# A helical minibinder against an IrrE N-terminal-like protein

The starting design is a 94-residue minibinder that lays three helices and a loop against its target, an IrrE N-terminal-like domain-containing protein from Lactobacillaceae.

Target sequence: MKKIKIGGIIYKVENVKRLEDDNQSAWGVTQYENAHISIRDKIEKQKYYQTIIHEALHGMLHEAGVDNLANDESLVTPLGNMLYQFIVDNPKLIEKINNLPF

Starting binder sequence: NGLEEMEELLAEPFAGQPDEEAIEQLESMIESFEEMAEELREDVREIEEEEEEDDDEEEEEDIEELRFKIAALSILIRIFRRLLAERRARLAAQ

Predicted structure:
């Protein structure tokens, strides 16, 4: 079982065989109360990273105290997709960002 | 471009808020995300100094995943700062 850190909280990531509605938004589920993320088993690696970013975005917004945003899939789904796409499409820019202090 | 589209998306939840409330919330969110990013950067530094934890155990988050989250947080912080600056300018013009 994998562990990821979101806002100083250790979330457990469990791979599961089924989630409802087998679409990209149903490929993962974040449960804040349990600090738990479920992700569909046997998905392609890039799709895995995309799903992780989506579920982590739920967690990051929740841990930042803004549940009205964290629970809004009409925000989180497109934002997560755009974040993933931007990061993957701009590797040189991201290398600069990761190496800069704030 | 992608940054402008994300900024538009993130601006909508604040659109009905008075400037003072939006400023306070944006400041709090930026502080939280900066703390999250710094903690992750420390985790990356620890992995790099300790010859990594890569005994091929499936239970640890790898450095690539950490760098992805750092990048996502950095992009979000930048967008929130732009929204914050816009609200501050509006309030100062009153």

Binder helix 1 rests on a hydrophobic patch around target L79, M82 and F86. Helix 2 runs past target V66, A64 and M60 toward K5, and the acidic loop that follows meets the target's N-terminal strand. Helix 3 returns across target I53, I87 and L83.

Every structure and outcome here is a computed prediction, with no laboratory measurement behind it. Each mutant is built from and compared with the template, meaning the best design so far, and changes always name binder residues.

## Helix 1 and the contacts near the target's strand

L9M/E64D is predicted to be tolerated, with no clear gain, so the template stays. In helix 1, binder L9 lies against target L75, P78 and L79, while methionine keeps P78 and reaches M82, apparently an even exchange of hydrophobic contacts. In helix 3, either acid at binder position 64 only grazes target Y49.

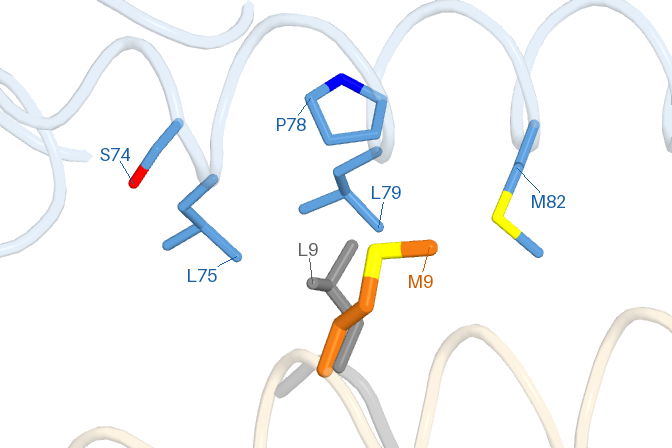
L9M beside target L75, P78, L79 and M82, with the old side chain gray, the new one orange and target residues blue. These views use one predicted model apiece and draw its polar contacts as dashes; some don't hold up in repeat predictions, and the text doesn't count them.

With E39K/E65D, predicted affinity falls sharply. Binder E39 in helix 2 and E65 in helix 3 form salt bridges with target K5 and K2, respectively, but the mutant cannot be placed reliably. A lysine facing K5 may be repelled, and the shorter aspartate may struggle to reach K2.

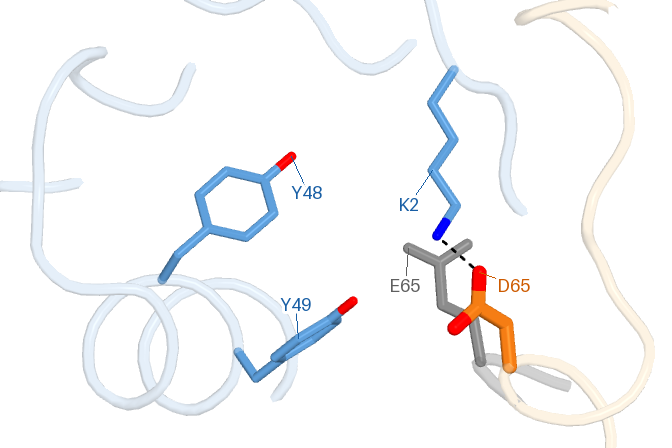
E65D with target K2, Y48 and Y49.

L9Y/M36I gives a large predicted loss. In the template, binder M36 extends from helix 2 to target G7, M60, E63 and A64. The mutant has no dependable bound structure to inspect. Tyrosine may be too bulky where leucine and methionine both fit, or isoleucine, which branches close to the backbone, may sit poorly at binder position 36.

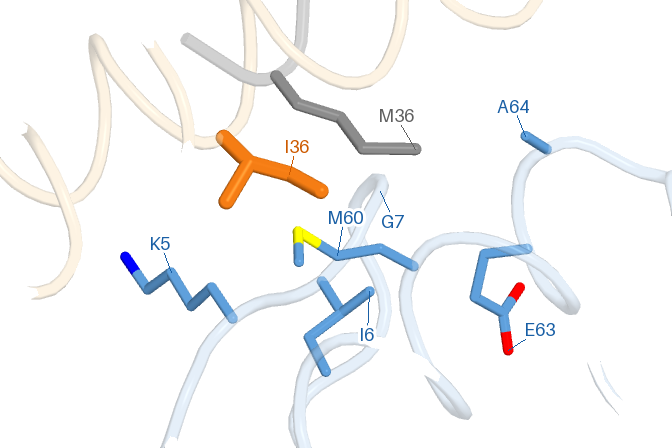
M36I among target G7, M60, E63 and A64.

Computed binding goes down steeply for L3N/M6L. Binder L3 normally touches target F86, and binder M6 nestles among target L79, M82, L83 and F86. How the mutant sits is uncertain. Polar asparagine is a poor partner for this oily patch, and leucine lacks methionine's flexible reach, so either change could be responsible.

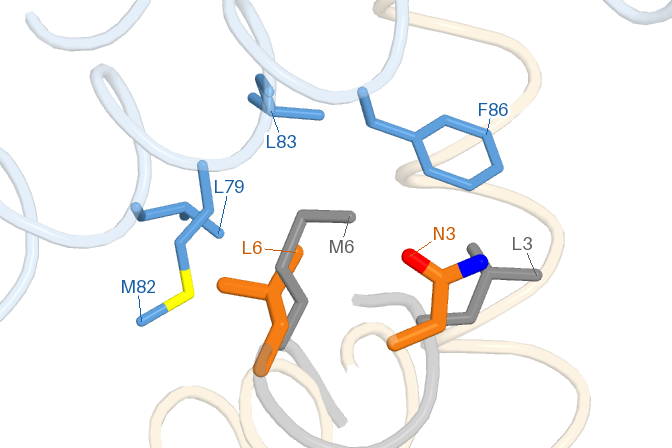
L3N/M6L laid onto the template's pose, near target L79, M82, L83 and F86.

L10M/E61S is predicted to be very damaging. Binder position 10 trades target L79 for L75. In the loop, binder E61 lies against target I4 and hydrogen-bonds to the K5 backbone, whereas serine merely brushes target K2 and Y49. Binder E59 and K69 also lose their hydrogen bonds to the strand, suggesting that this whole edge loosens.

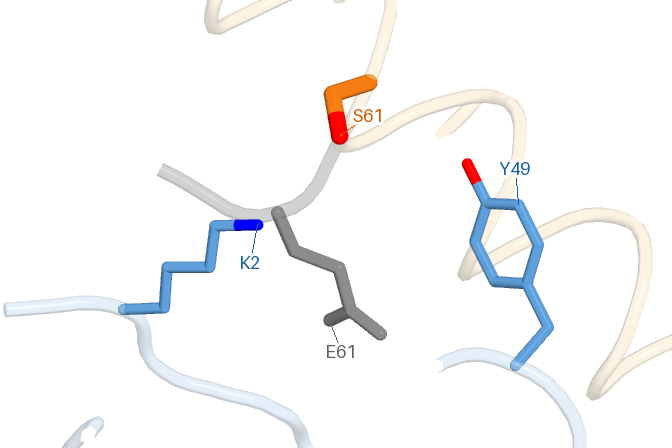
E61S near target K2 and Y49, with the old binder laid onto the new pose.

L40R/E60Q is expected to reduce affinity greatly. Arginine in helix 2 turns a faint contact with target K5 into a hydrogen bond to its backbone, while glutamine in the loop gives up a light touch on target K2 and K3. Binder E59 loses its backbone pairing with target K3, and binder L9 shifts from target L75 and L79 to M82. A new hydrogen bond can evidently come with disturbances far away.

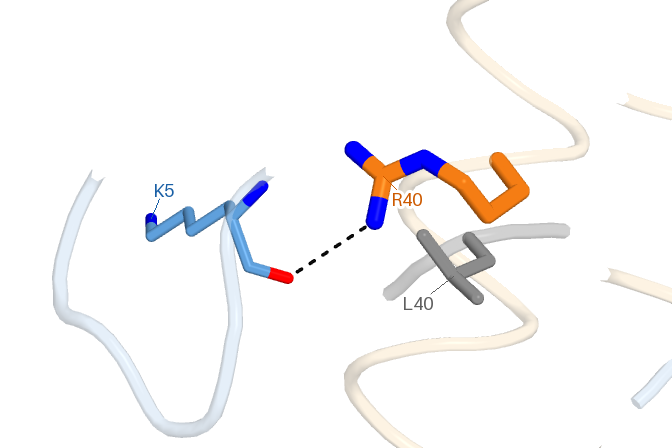
L40R next to target K5.

## Around target M60 and I53

M36Q/A72L is expected to enhance affinity and becomes the template. Binder Q36 stays against target G7 and replaces methionine's other packing with a hydrogen bond to the backbone of target M60. In helix 3, binder L72 keeps alanine's contact with target L83 and also reaches M60. The amide may satisfy a polar backbone group while leucine fills hydrophobic space, though their contributions cannot be separated.

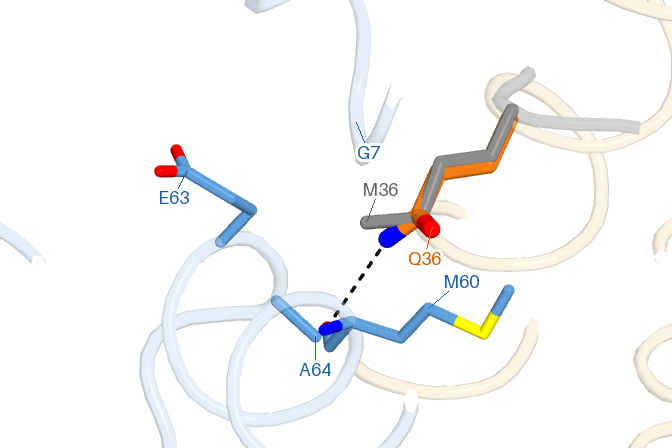
M36Q with target G7, M60, E63 and A64.

For E61K/L73F, predicted affinity falls a long way. No trustworthy pose emerges, so only the old contacts offer clues. A lysine side chain cannot accept a hydrogen bond from the target K5 backbone as binder E61 can, and it brings positive charge to a lysine-rich strand. Phenylalanine may also crowd the spot where binder L73 meets target M60.

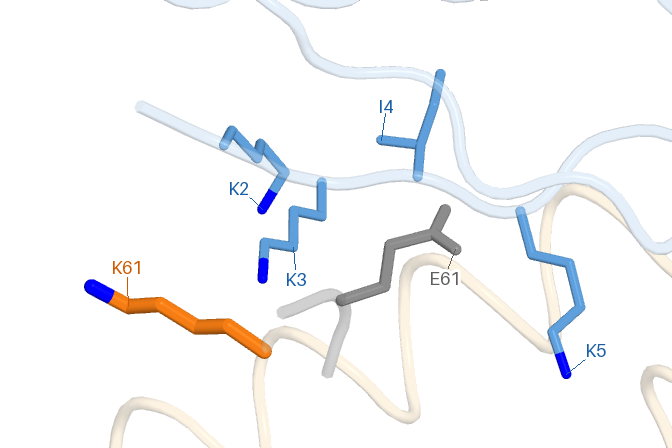
E61K laid onto the template's pose, beside target K2, K3, I4 and K5.

F68L/K69E leaves computed binding about level and is not kept. Of the target residues around binder F68 (Y49, I53, Y84 and I87), leucine retains only I53. Binder E69 loses lysine's hydrogen bond to the target K5 backbone but rests on target I4 and M60. The backbone pairing of binder E59 with target K3 disappears here too, so its absence alone probably does not explain the earlier losses.

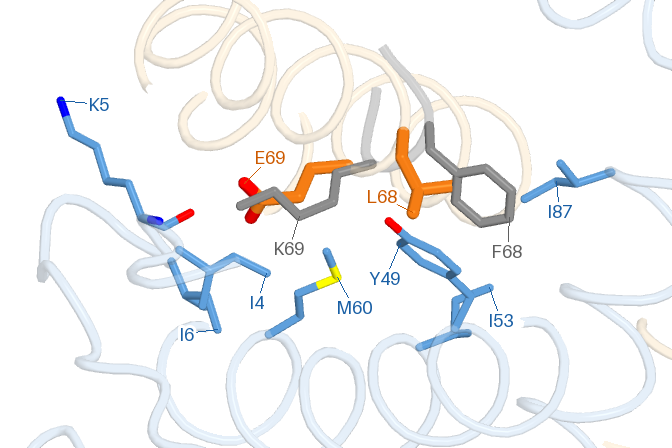
F68L/K69E with target I4, K5, Y49, I53, M60 and I87.

## Helix 3 and the target's C-terminal end

E34K/S74N brings a predicted gain, and both changes are carried forward. In helix 2, binder E34 has no consistent partner, but lysine lies against target F102. In helix 3, asparagine keeps serine's contact with F102, adds target I97 and hydrogen-bonds to target N98. Lysine's long carbon chain and asparagine's amide plausibly suit this mix of nonpolar and polar groups, and either or both may help.

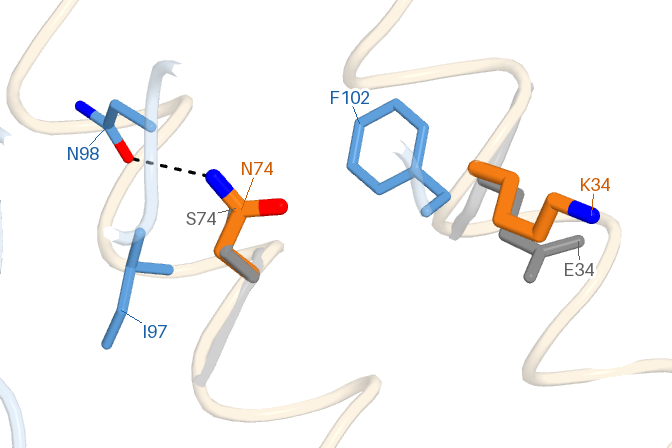
E34K/S74N beside target I97, N98 and F102.

Predicted affinity holds roughly steady with E64Y/R67N, leaving the template in place. Binder Y64 reaches target Y49, where glutamate makes no lasting contact. Binder position 67 bonds to target N98 through its backbone, which either residue can supply. Elsewhere, binder I70 gains target F102 while binder I75 loses target I94.

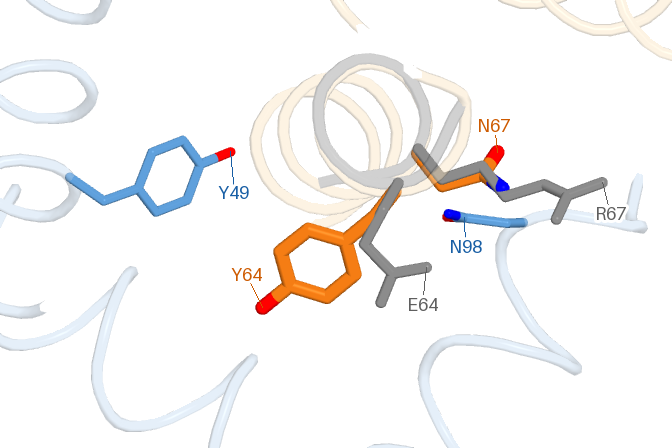
E64Y/R67N with target Y49 and N98.

F68M/A71N sends computed binding far down. Binder M68 keeps target I53 and I87 but loses Y49, Y84 and V88. Binder N71, like alanine, touches target I87 and I94 and bonds to N98. Meanwhile, binder A37 loses target F102, and binder R41 loses hydrogen bonds to the target backbone at N98 and L100. Since F68L is tolerated in an earlier pairing, the larger, polar N71 is a reasonable suspect, although nothing isolates it.

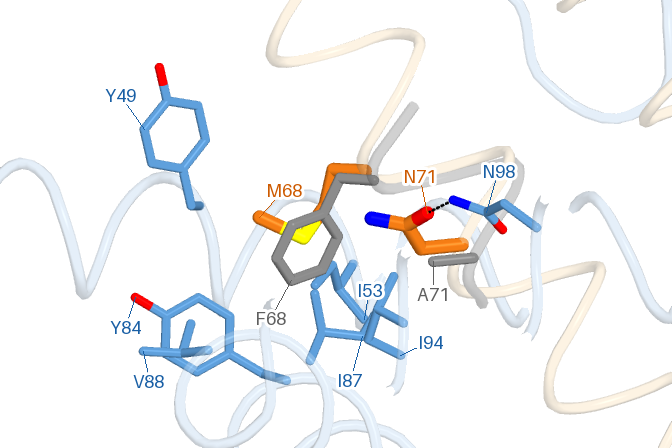
F68M/A71N among target Y49, I53, Y84, I87, V88, I94 and N98.

E64Y/K69L is predicted to be about neutral and is not adopted. Tyrosine again finds target Y49, and leucine exchanges lysine's bond to the target K5 backbone for contact with I4, while keeping M60. With lysine, glutamate and leucine all accommodated, binder position 69 seems to need neither a particular charge nor that hydrogen bond.

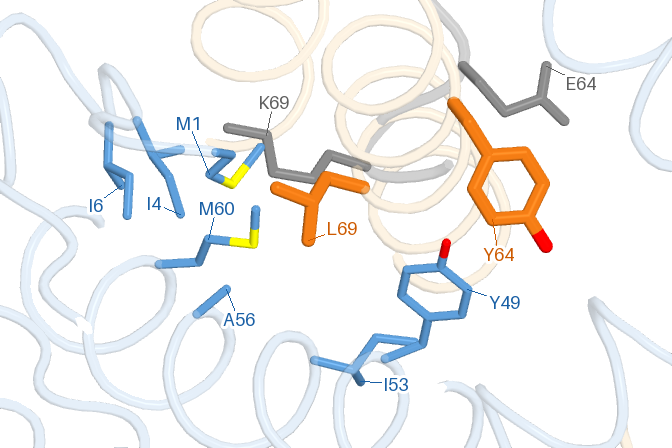
E64Y/K69L near target I4, Y49, I53 and M60.

## The charged rim and the patch under helix 1

With P13G/D43M, predicted affinity falls. Binder P13 in helix 1 sits against target L69, which glycine hardly reaches. In helix 2, methionine still touches target K5 but cannot form the salt bridge made by binder D43. Lost packing, added flexibility and lost charge pairing are all possible costs.

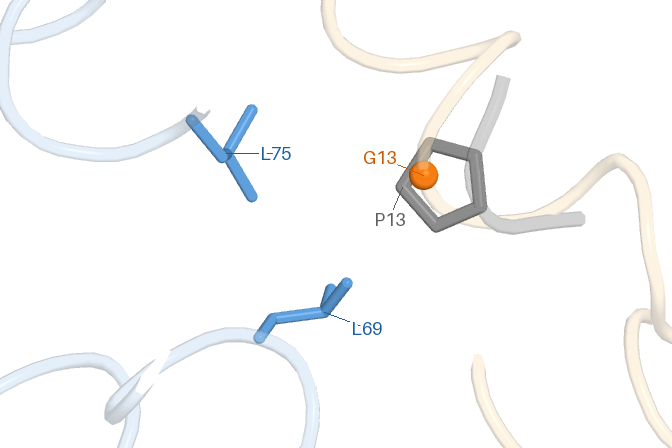
P13G beside target L69 and L75.

D43M/E65I also produces a predicted loss. The salt bridges to target K5 and K2 give way to nonpolar contacts, with binder M43 on K5 and binder I65 on target Y49 and I52. Every mutant so far that alters binder D43 or E65 fares worse, which suggests that these acids suit the target's lysines, though neither is changed alone.

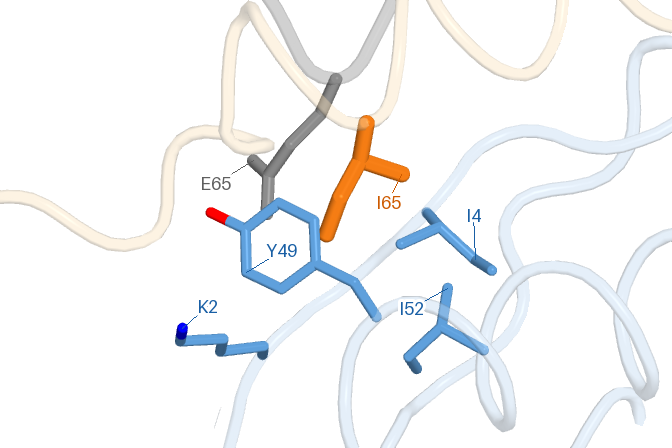
E65I with target K2, I4, Y49 and I52.

E5Y/M6F is expected to reduce affinity severely. Binder E5 only skims target M82, whereas binder M6 is closely surrounded by the hydrophobic patch. The mutant finds no convincing placement, perhaps because a rigid ring cannot follow methionine's path between the target side chains.

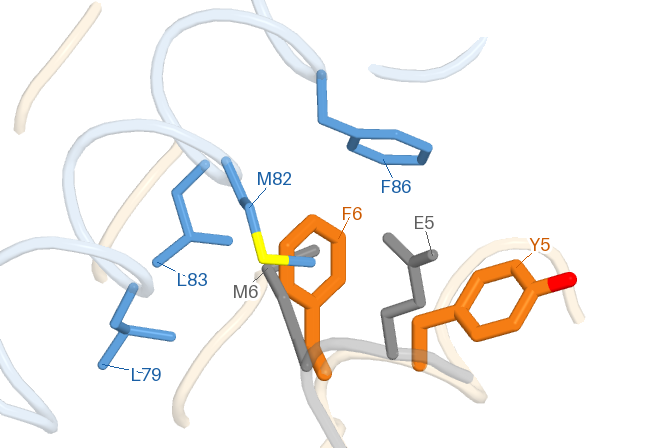
E5Y/M6F near target L79, M82, L83 and F86.

For Q25W/E58Y, computed binding goes down markedly. In helix 2, tryptophan rests on target V66 just as glutamine does. In the loop, binder E58 lies along target K3 and forms a salt bridge with target K12, while tyrosine touches both lysines and target M1 without pairing a charge. The added packing may be poor compensation for the salt bridge, or the bulky tryptophan may carry a cost that its contacts do not reveal.

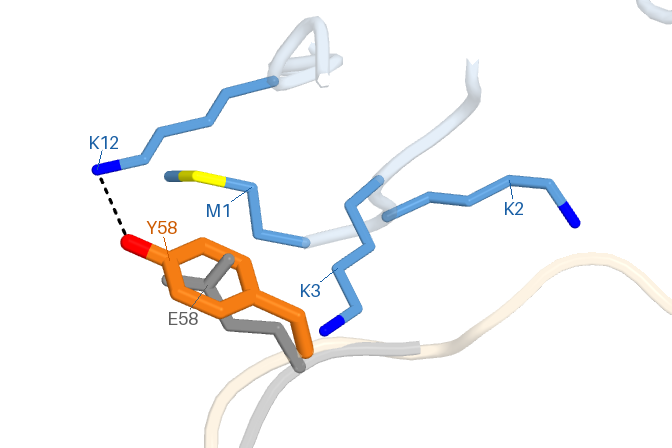
E58Y with target M1, K2, K3 and K12.

E5D/M6R is predicted to be highly damaging. The bound arrangement is unresolved, but arginine would put a charge among target L79, M82, L83 and F86. That seems a likelier cause than shortening the peripheral binder E5. All the tested replacements of binder M6 accompany large predicted losses, each alongside another change.

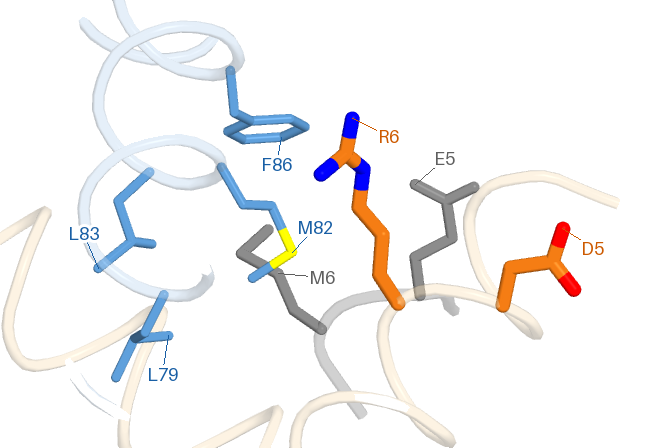
E5D/M6R beside target L79, M82, L83 and F86.

## The whole interface

The best design overall is E34K/M36Q/A72L/S74N, which combines the two pairs of changes carried forward. Its predicted binding is far better than that of the starting design, and its interface is modelled with confidence.

Final binder sequence: NGLEEMEELLAEPFAGQPDEEAIEQLESMIESFKEQAEELREDVREIEEEEEEDDDEEEEEDIEELRFKIALLNILIRIFRRLLAERRARLAAQ

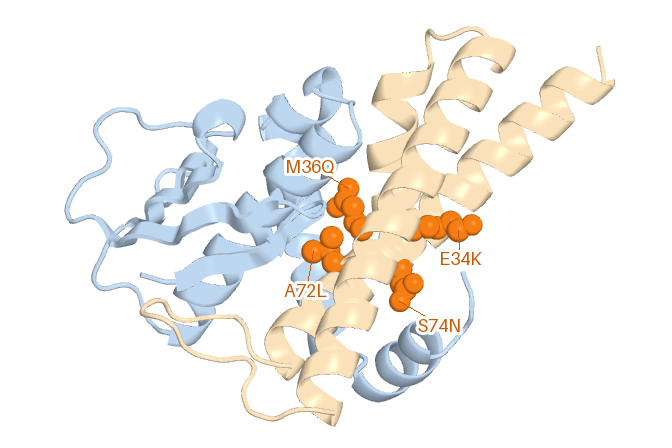
The final complex, with the target pale blue, the binder pale orange and the side chains of E34K/M36Q/A72L/S74N as orange spheres.

The predictions favor a binder that covers the target's hydrophobic helical surface with nonpolar side chains of fitting shape. In helix 1, that means a flexible methionine at position 6, flanked by L3, L9 and L10, on the patch around target L79 and F86. In helix 3, binder F68, the small A71, L72, L73 and I75 cover target I53, M60, L83 and I87. Beside this core, the favored design places amides where they can hydrogen-bond, with binder Q36 at the target M60 backbone and binder N74 at target N98, and lays the long side chain of binder K34 against target F102. These gains come in pairs, so no single change can take the credit.

Along the target's lysine-rich N-terminal region, the predictions favor acids: binder E39 and D43 for target K5, binder E58 for target K12, binder E65 for target K2, and binder E61 for the strand's backbone. Binder positions 64, 67 and 69 appear more forgiving. Although each loss also involves two changes, the pattern argues against removing or reversing those acids, putting a branched, aromatic or charged residue at binder position 6, adding rings at positions 9 or 73, or introducing polar side chains at positions 3 or 71.